# A helical minibinder on the strands and loops of 5-hydroxyisourate hydrolase

The binder covers a patch of strands and adjoining loops on bacterial 5-hydroxyisourate hydrolase, where aliphatic and aromatic side chains lie among small polar residues and glycines.

Target sequence: MISIKKILLSLASLPIILSAAEYQLSTHILDISKGGNAKNVKVELYKLENNNQWTKIDEKYTGENGRITDFLPYTNTQNTVSGVYKLKFYTKDYFDKENTKSFYPYIEVGFEASKDQKHYHVPLTLSPFGYSTYRGS

Starting binder, 74 residues: QTIEEKALRLIKNSDDPAEMDVLAQEYVQLMDHEVAEARAAGASEERVEELEREARQGERNIRRYIRRKQRRQQ

The structures and binding effects described here may be plausible, but all are computed, not measured. Each candidate is made from the running best and replaces it only if it ranks higher.

## Helix 2 and the helix 1 contacts

The binder's His33, in helix 2, rests against target Phe129. Which binds more strongly, the H33M candidate or the running best?

Prediction: The running best. The candidate cannot be placed on the target with confidence. A ring may suit Phe129 better than a flexible chain does.

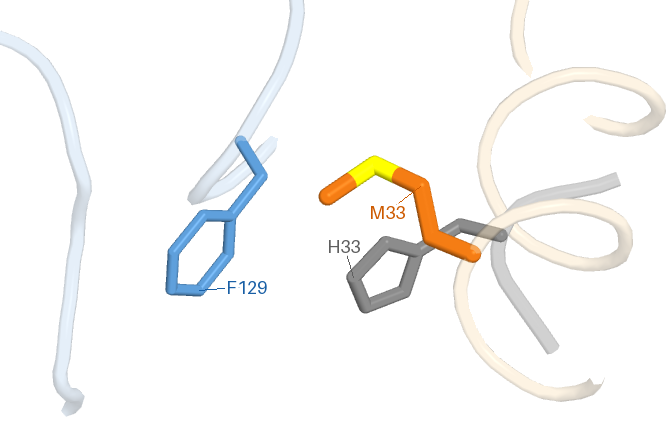
H33M beside target Phe129, with the old side chain gray, the new one orange and the target blue. Dashes in these pictures mark polar contacts in a single prediction; the text goes by what most predictions agree on, which may be fewer bonds.

Binder Tyr27, also in helix 2, only grazes target Ile32. Does Y27F bind more tightly than the running best?

Prediction: No, about as tightly, so Tyr27 stays. Phenylalanine grazes Ile32 too, and binder Val22 picks up target Ser132. The hydroxyl seems to matter little.

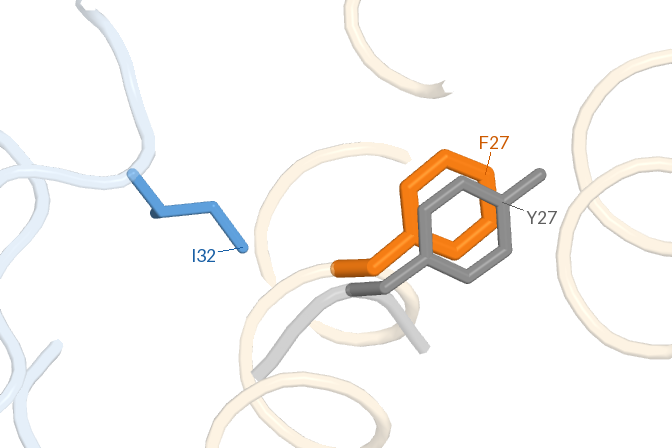
Y27F near target Ile32.

In helix 1, binder Lys6 hydrogen-bonds to the backbone of target Ser33 and lies along Lys34 and Gly35. Binder Leu10 covers target Leu30, Ile32, Gly35 and Gly36. Would K6R/L10Q tighten or loosen the grip?

Prediction: Loosen it greatly, leaving no reliable binding position. A polar glutamine on a nonpolar patch is a plausible cause, though the arginine may contribute.

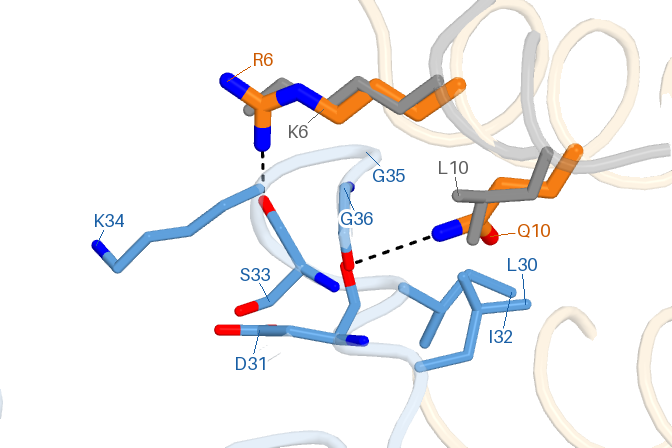
K6R/L10Q with target residues Leu30 through Gly36.

Binder Glu26, in helix 2, touches target Ile32 and Tyr131 and hydrogen-bonds to Ser127 and Ser132. Does E26M improve binding?

Prediction: Yes, binding goes up, and E26M is carried forward. Methionine gives up the hydrogen bonds but nestles among target Ile32, Thr125, Leu126, Tyr131 and Ser132, while binder Leu23 loses target Thr125. Nonpolar packing probably pays better here than stripping water from a charged group.

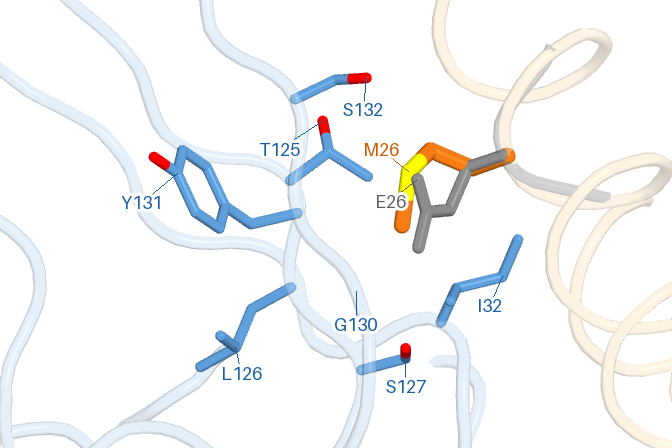
E26M among target Ile32, Thr125, Leu126, Tyr131 and Ser132.

Binder Glu19 and Leu23, a turn apart on helix 2, both touch target Leu30. How does E19T/L23E rank against the running best?

Prediction: The running best binds far more strongly, and the candidate finds no convincing fit. Placing a charge at position 23, near the target's leucine, may be costly, but the two edits are not tested separately.

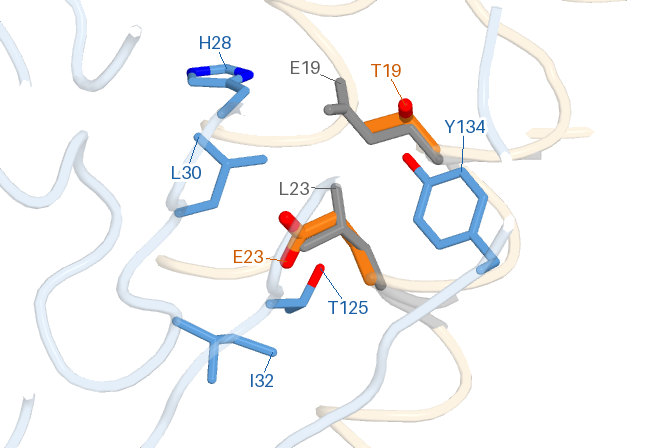
E19T/L23E laid onto the earlier design's pose, near target Leu30, Thr125 and Tyr134.

## Helix 3 and the patch around target Ile32

Binder Glu45, in helix 3, has no lasting contact with the target. Does E45L bind more tightly?

Prediction: No, about as tightly, and the edit is dropped. Leucine makes no steady contact either, which likely explains the tie.

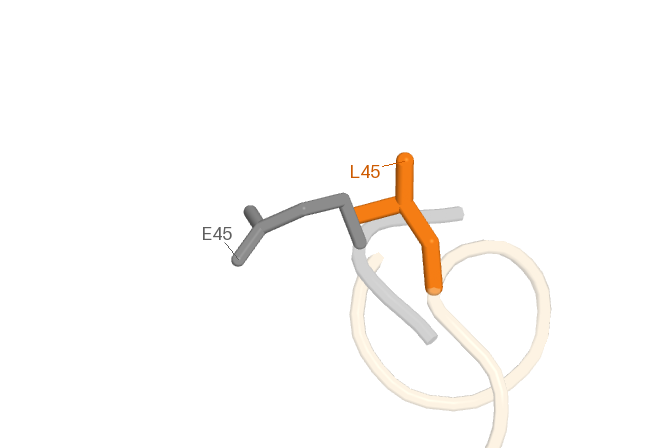
E45L, with no target residue close enough to draw.

Binder Ala7, in helix 1, meets target Ile32, as does binder Met26 from its seat by target Thr125 and Tyr131. Would A7R/M26R tighten or loosen the grip?

Prediction: Loosen it sharply, with no dependable complex. Two long, charged side chains probably crowd a site suited to nonpolar ones, although the share of each is unknown.

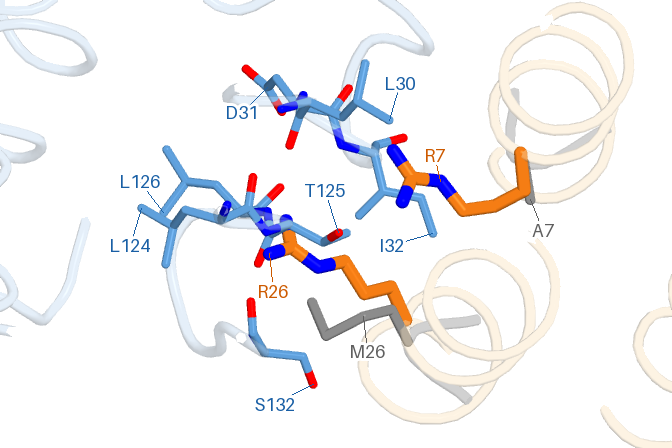
A7R/M26R laid onto the earlier design's pose, near target Ile32, Thr125 and Leu126.

Binder Arg9, in helix 1, hydrogen-bonds to the backbone of target Lys34 and Gly35, while binder Glu19 touches target Leu30. Does R9Q/E19K improve binding?

Prediction: No, it binds much worse, and its placement becomes uncertain. Shortening residue 9, reversing the charge at 19, or both could be responsible.

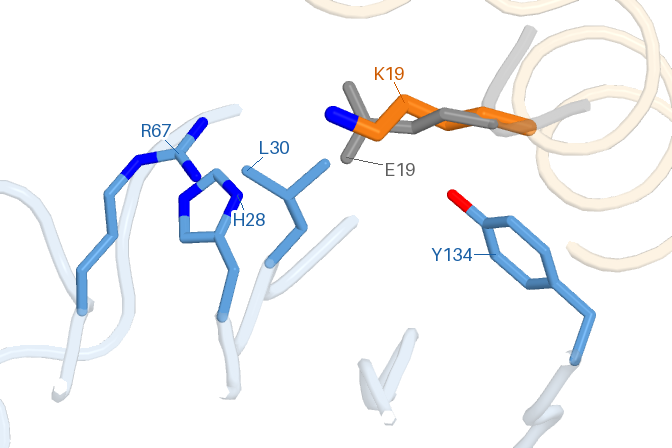
E19K near target His28, Leu30, Arg67 and Tyr134.

Binder Leu10 lies over target Leu30, Ile32, Gly35 and Gly36. Which binds more strongly, L10S or the running best?

Prediction: The running best, by a wide margin. No clear binding arrangement emerges. Serine is presumably too short and polar to cover this patch, where the glycines let a larger side chain sit close to the backbone.

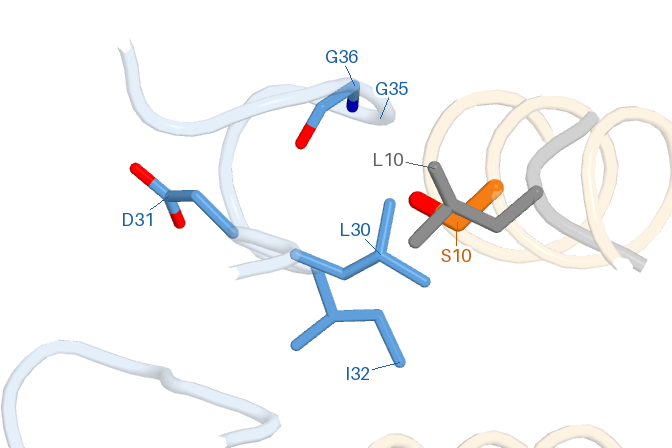
L10S facing target Leu30, Ile32, Gly35 and Gly36.

L10H puts histidine in place of the same leucine, over the same patch. Does it bind more tightly than the running best?

Prediction: No, far less tightly, again without a trustworthy fit. Bulk alone seems insufficient: histidine, serine and the earlier glutamine are all more polar than leucine.

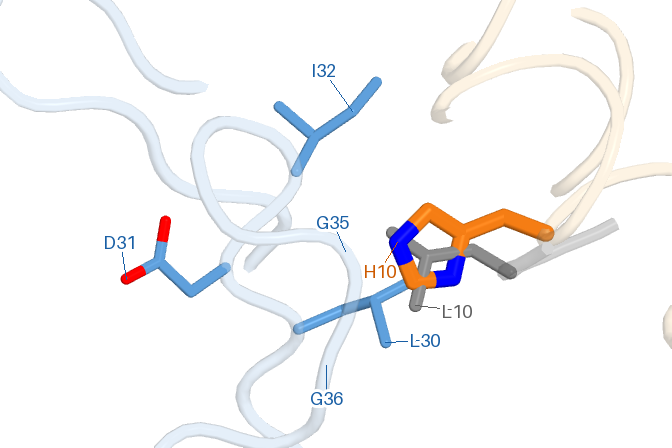
L10H facing target Leu30, Ile32, Gly35 and Gly36.

Binder Met26 contacts target Ile32, Thr125, Leu126, Tyr131 and Ser132. Would M26Q tighten or loosen the grip?

Prediction: Loosen it, so Met26 stays. Glutamine still touches Ile32, Thr125 and Tyr131 and hydrogen-bonds to the target backbone at Thr125 and Gly130, while binder Leu23 regains Thr125. Those bonds apparently do not repay the cost of burying a polar amide.

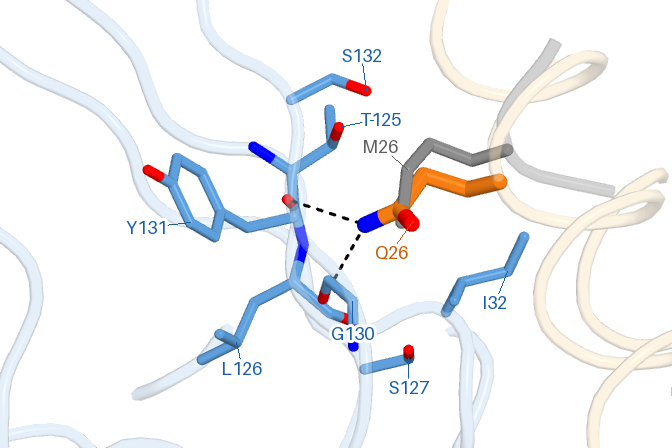
M26Q among target Ile32, Thr125, Gly130 and Tyr131.

## The target loops at Tyr134 and Lys34

Binder Ala18, in helix 2, touches target Tyr134, whereas binder Arg64, in helix 3, makes no steady contact. Does A18V/R64A improve binding?

Prediction: Yes, binding goes up, and both edits are carried forward. Val18 still meets Tyr134, and Ala64 stays off the interface. Valine may cover more of the ring, but neither edit is tested alone, so neither can take the credit.

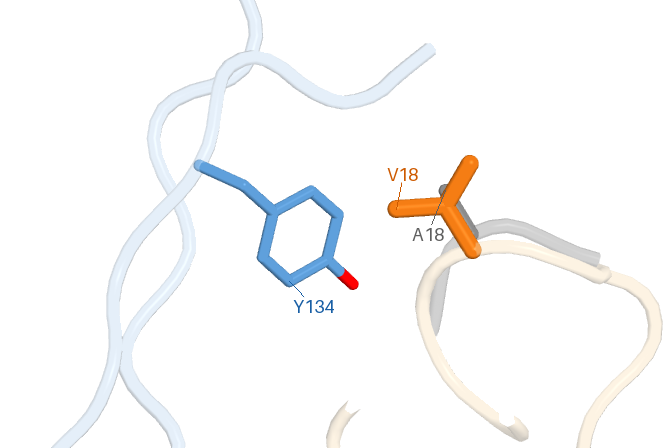
A18V beside target Tyr134.

Binder Lys6 and Arg9 lie against the target's Ser33 to Gly35 stretch and hydrogen-bond to its backbone. How does K6S/R9L rank against the running best?

Prediction: The running best binds more strongly. Both new side chains merely brush the target. Binder Gln1 gains a hydrogen bond to the backbone of target Lys34, and binder Leu23 shifts from target Leu30 to Ile32. Losing both long hydrogen-bond donors likely outweighs these adjustments.

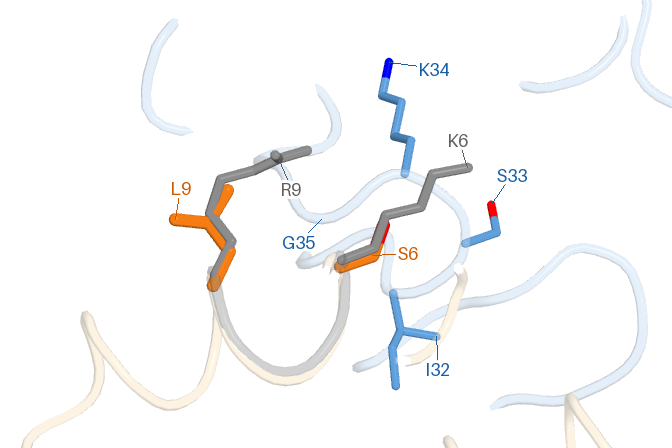
K6S/R9L along target Ile32, Ser33, Lys34 and Gly35.

Gln1, at the binder's N terminus, has no stable target contact in the running best. Does Q1M bind more tightly?

Prediction: No, about as tightly, and Gln1 stays. Methionine skims target Lys34, and binder Glu19 gains target Tyr134. Binder Arg9 loses its bond to target Lys34 and its packing against Gly35. These small shifts may cancel.

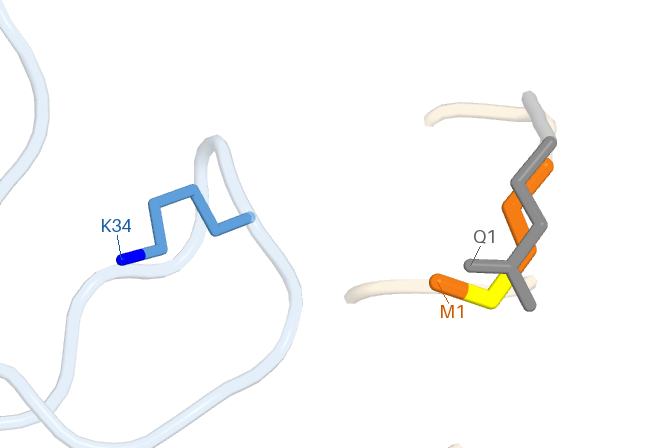
Q1M near target Lys34.

Binder Val18 rests on target Tyr134, and binder Met26 sits between target Ile32 and the strands bearing Thr125 and Tyr131. Would V18Q/M26Q tighten or loosen the grip?

Prediction: Loosen it. Gln18 keeps the Tyr134 contact, while Gln26 loses target Leu126 and hydrogen-bonds to the Thr125 backbone. M26Q alone already ranks lower, so the effect of V18Q remains unclear.

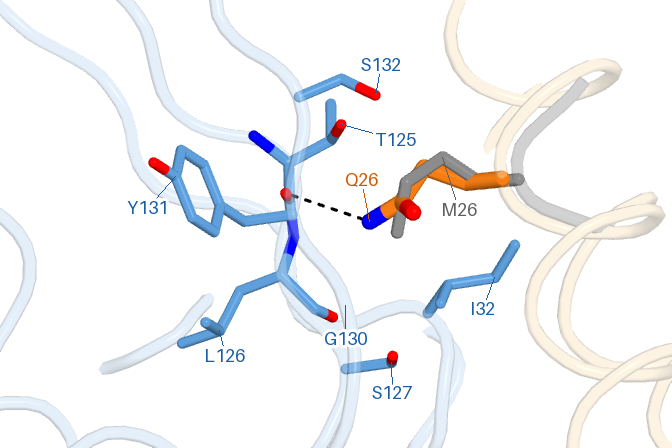
M26Q with target Ile32, Thr125, Leu126, Tyr131 and Ser132.

## Along target Ile32 to Gly35

Binder Ala7 sets its methyl group against target Ile32. Does A7I improve binding?

Prediction: No, it binds worse. Isoleucine still meets Ile32, binder Asp16 gains hydrogen bonds to target Ser137, and binder Glu19 gains target Tyr134, but binder Met26 loses target Leu126. The extra bulk may nudge the helices out of their preferred fit.

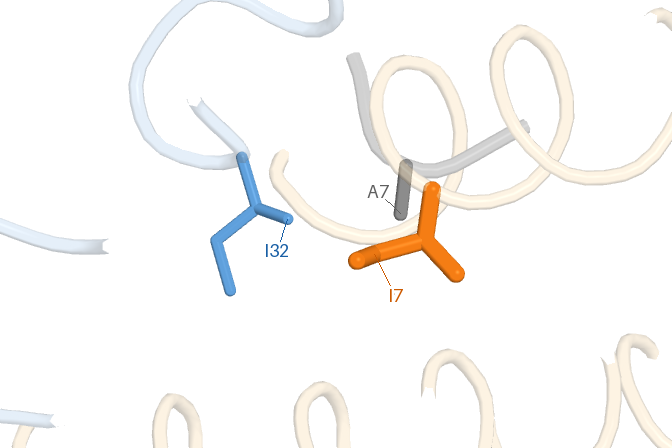
A7I against target Ile32.

The binder's own Leu30, in helix 2, scarcely reaches target Ile32 and Ser127. Which binds more strongly, L30Y or the running best?

Prediction: The candidate appears stronger and becomes the running best. Tyr30 leans on target Ser33, and binder Ile3 now meets target Ile32. The longer aromatic side chain probably helps the binder close around this loop.

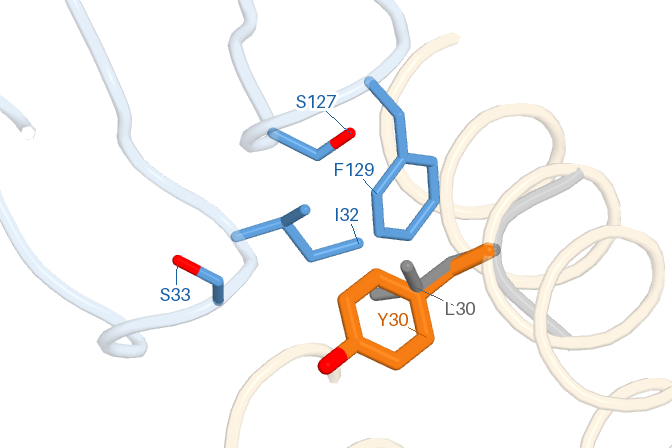
L30Y near target Ile32, Ser33, Ser127 and Phe129.

Binder Arg9 touches target Gly35 and hydrogen-bonds to the backbone there and at Lys34. Does R9I bind more tightly than the running best?

Prediction: No, about as tightly, so Arg9 stays. Isoleucine loses the bonds and only grazes Gly35. Those bonds thus seem dispensable, hinting that E19K and K6S matter more in the earlier pairs, although the replacements at position 9 differ.

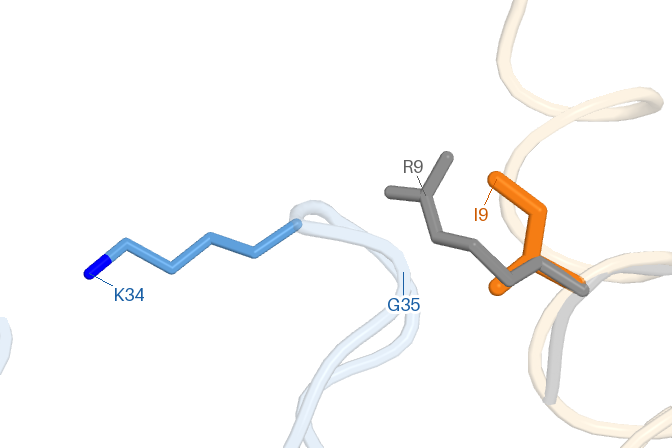
R9I beside target Lys34 and Gly35.

## The whole interface

The best design overall carries A18V/E26M/L30Y/R64A. It is predicted to bind far better than the start, and its interface is modelled with confidence.

Final binder: QTIEEKALRLIKNSDDPVEMDVLAQMYVQYMDHEVAEARAAGASEERVEELEREARQGERNIRAYIRRKQRRQQ

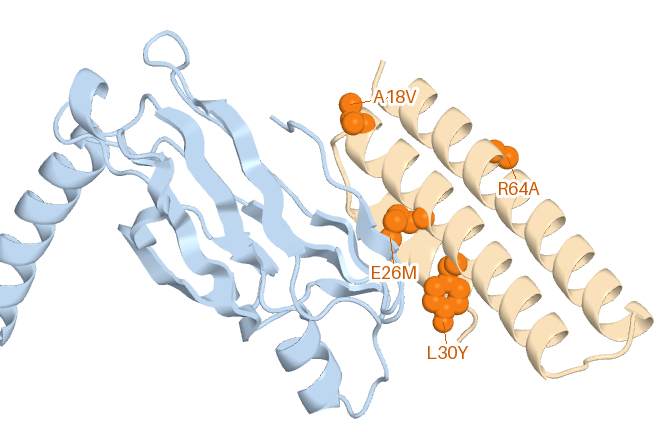
The final complex, with the target pale blue, the binder pale orange and side chains that differ from the start as orange spheres.

What does this target want from a binder? The predictions favor a nonpolar core around target Leu30 and Ile32, carried by binder Leu10 and Met26. Every candidate with a more polar residue at either position ranks lower, even when that residue makes hydrogen bonds. Nearby, they favor a small alanine at binder position 7 over isoleucine. Binder Glu19 and Leu23 flank target Leu30, and binder Val22 spans target Thr125 and Tyr134, though their individual contributions are untested.

Around that core, the predictions favor binder Tyr30 against target Ser33, binder His33 against target Phe129 and, less certainly, binder Val18 against target Tyr134 and binder Lys6 on the backbone of target Ser33. The single swaps at binder positions 1, 9, 27 and 45 make little predicted difference. The changes to avoid are polar side chains at 10 and 26, bulk at 7 and, judging from paired edits alone, a negative charge at 23 or a positive one at 19.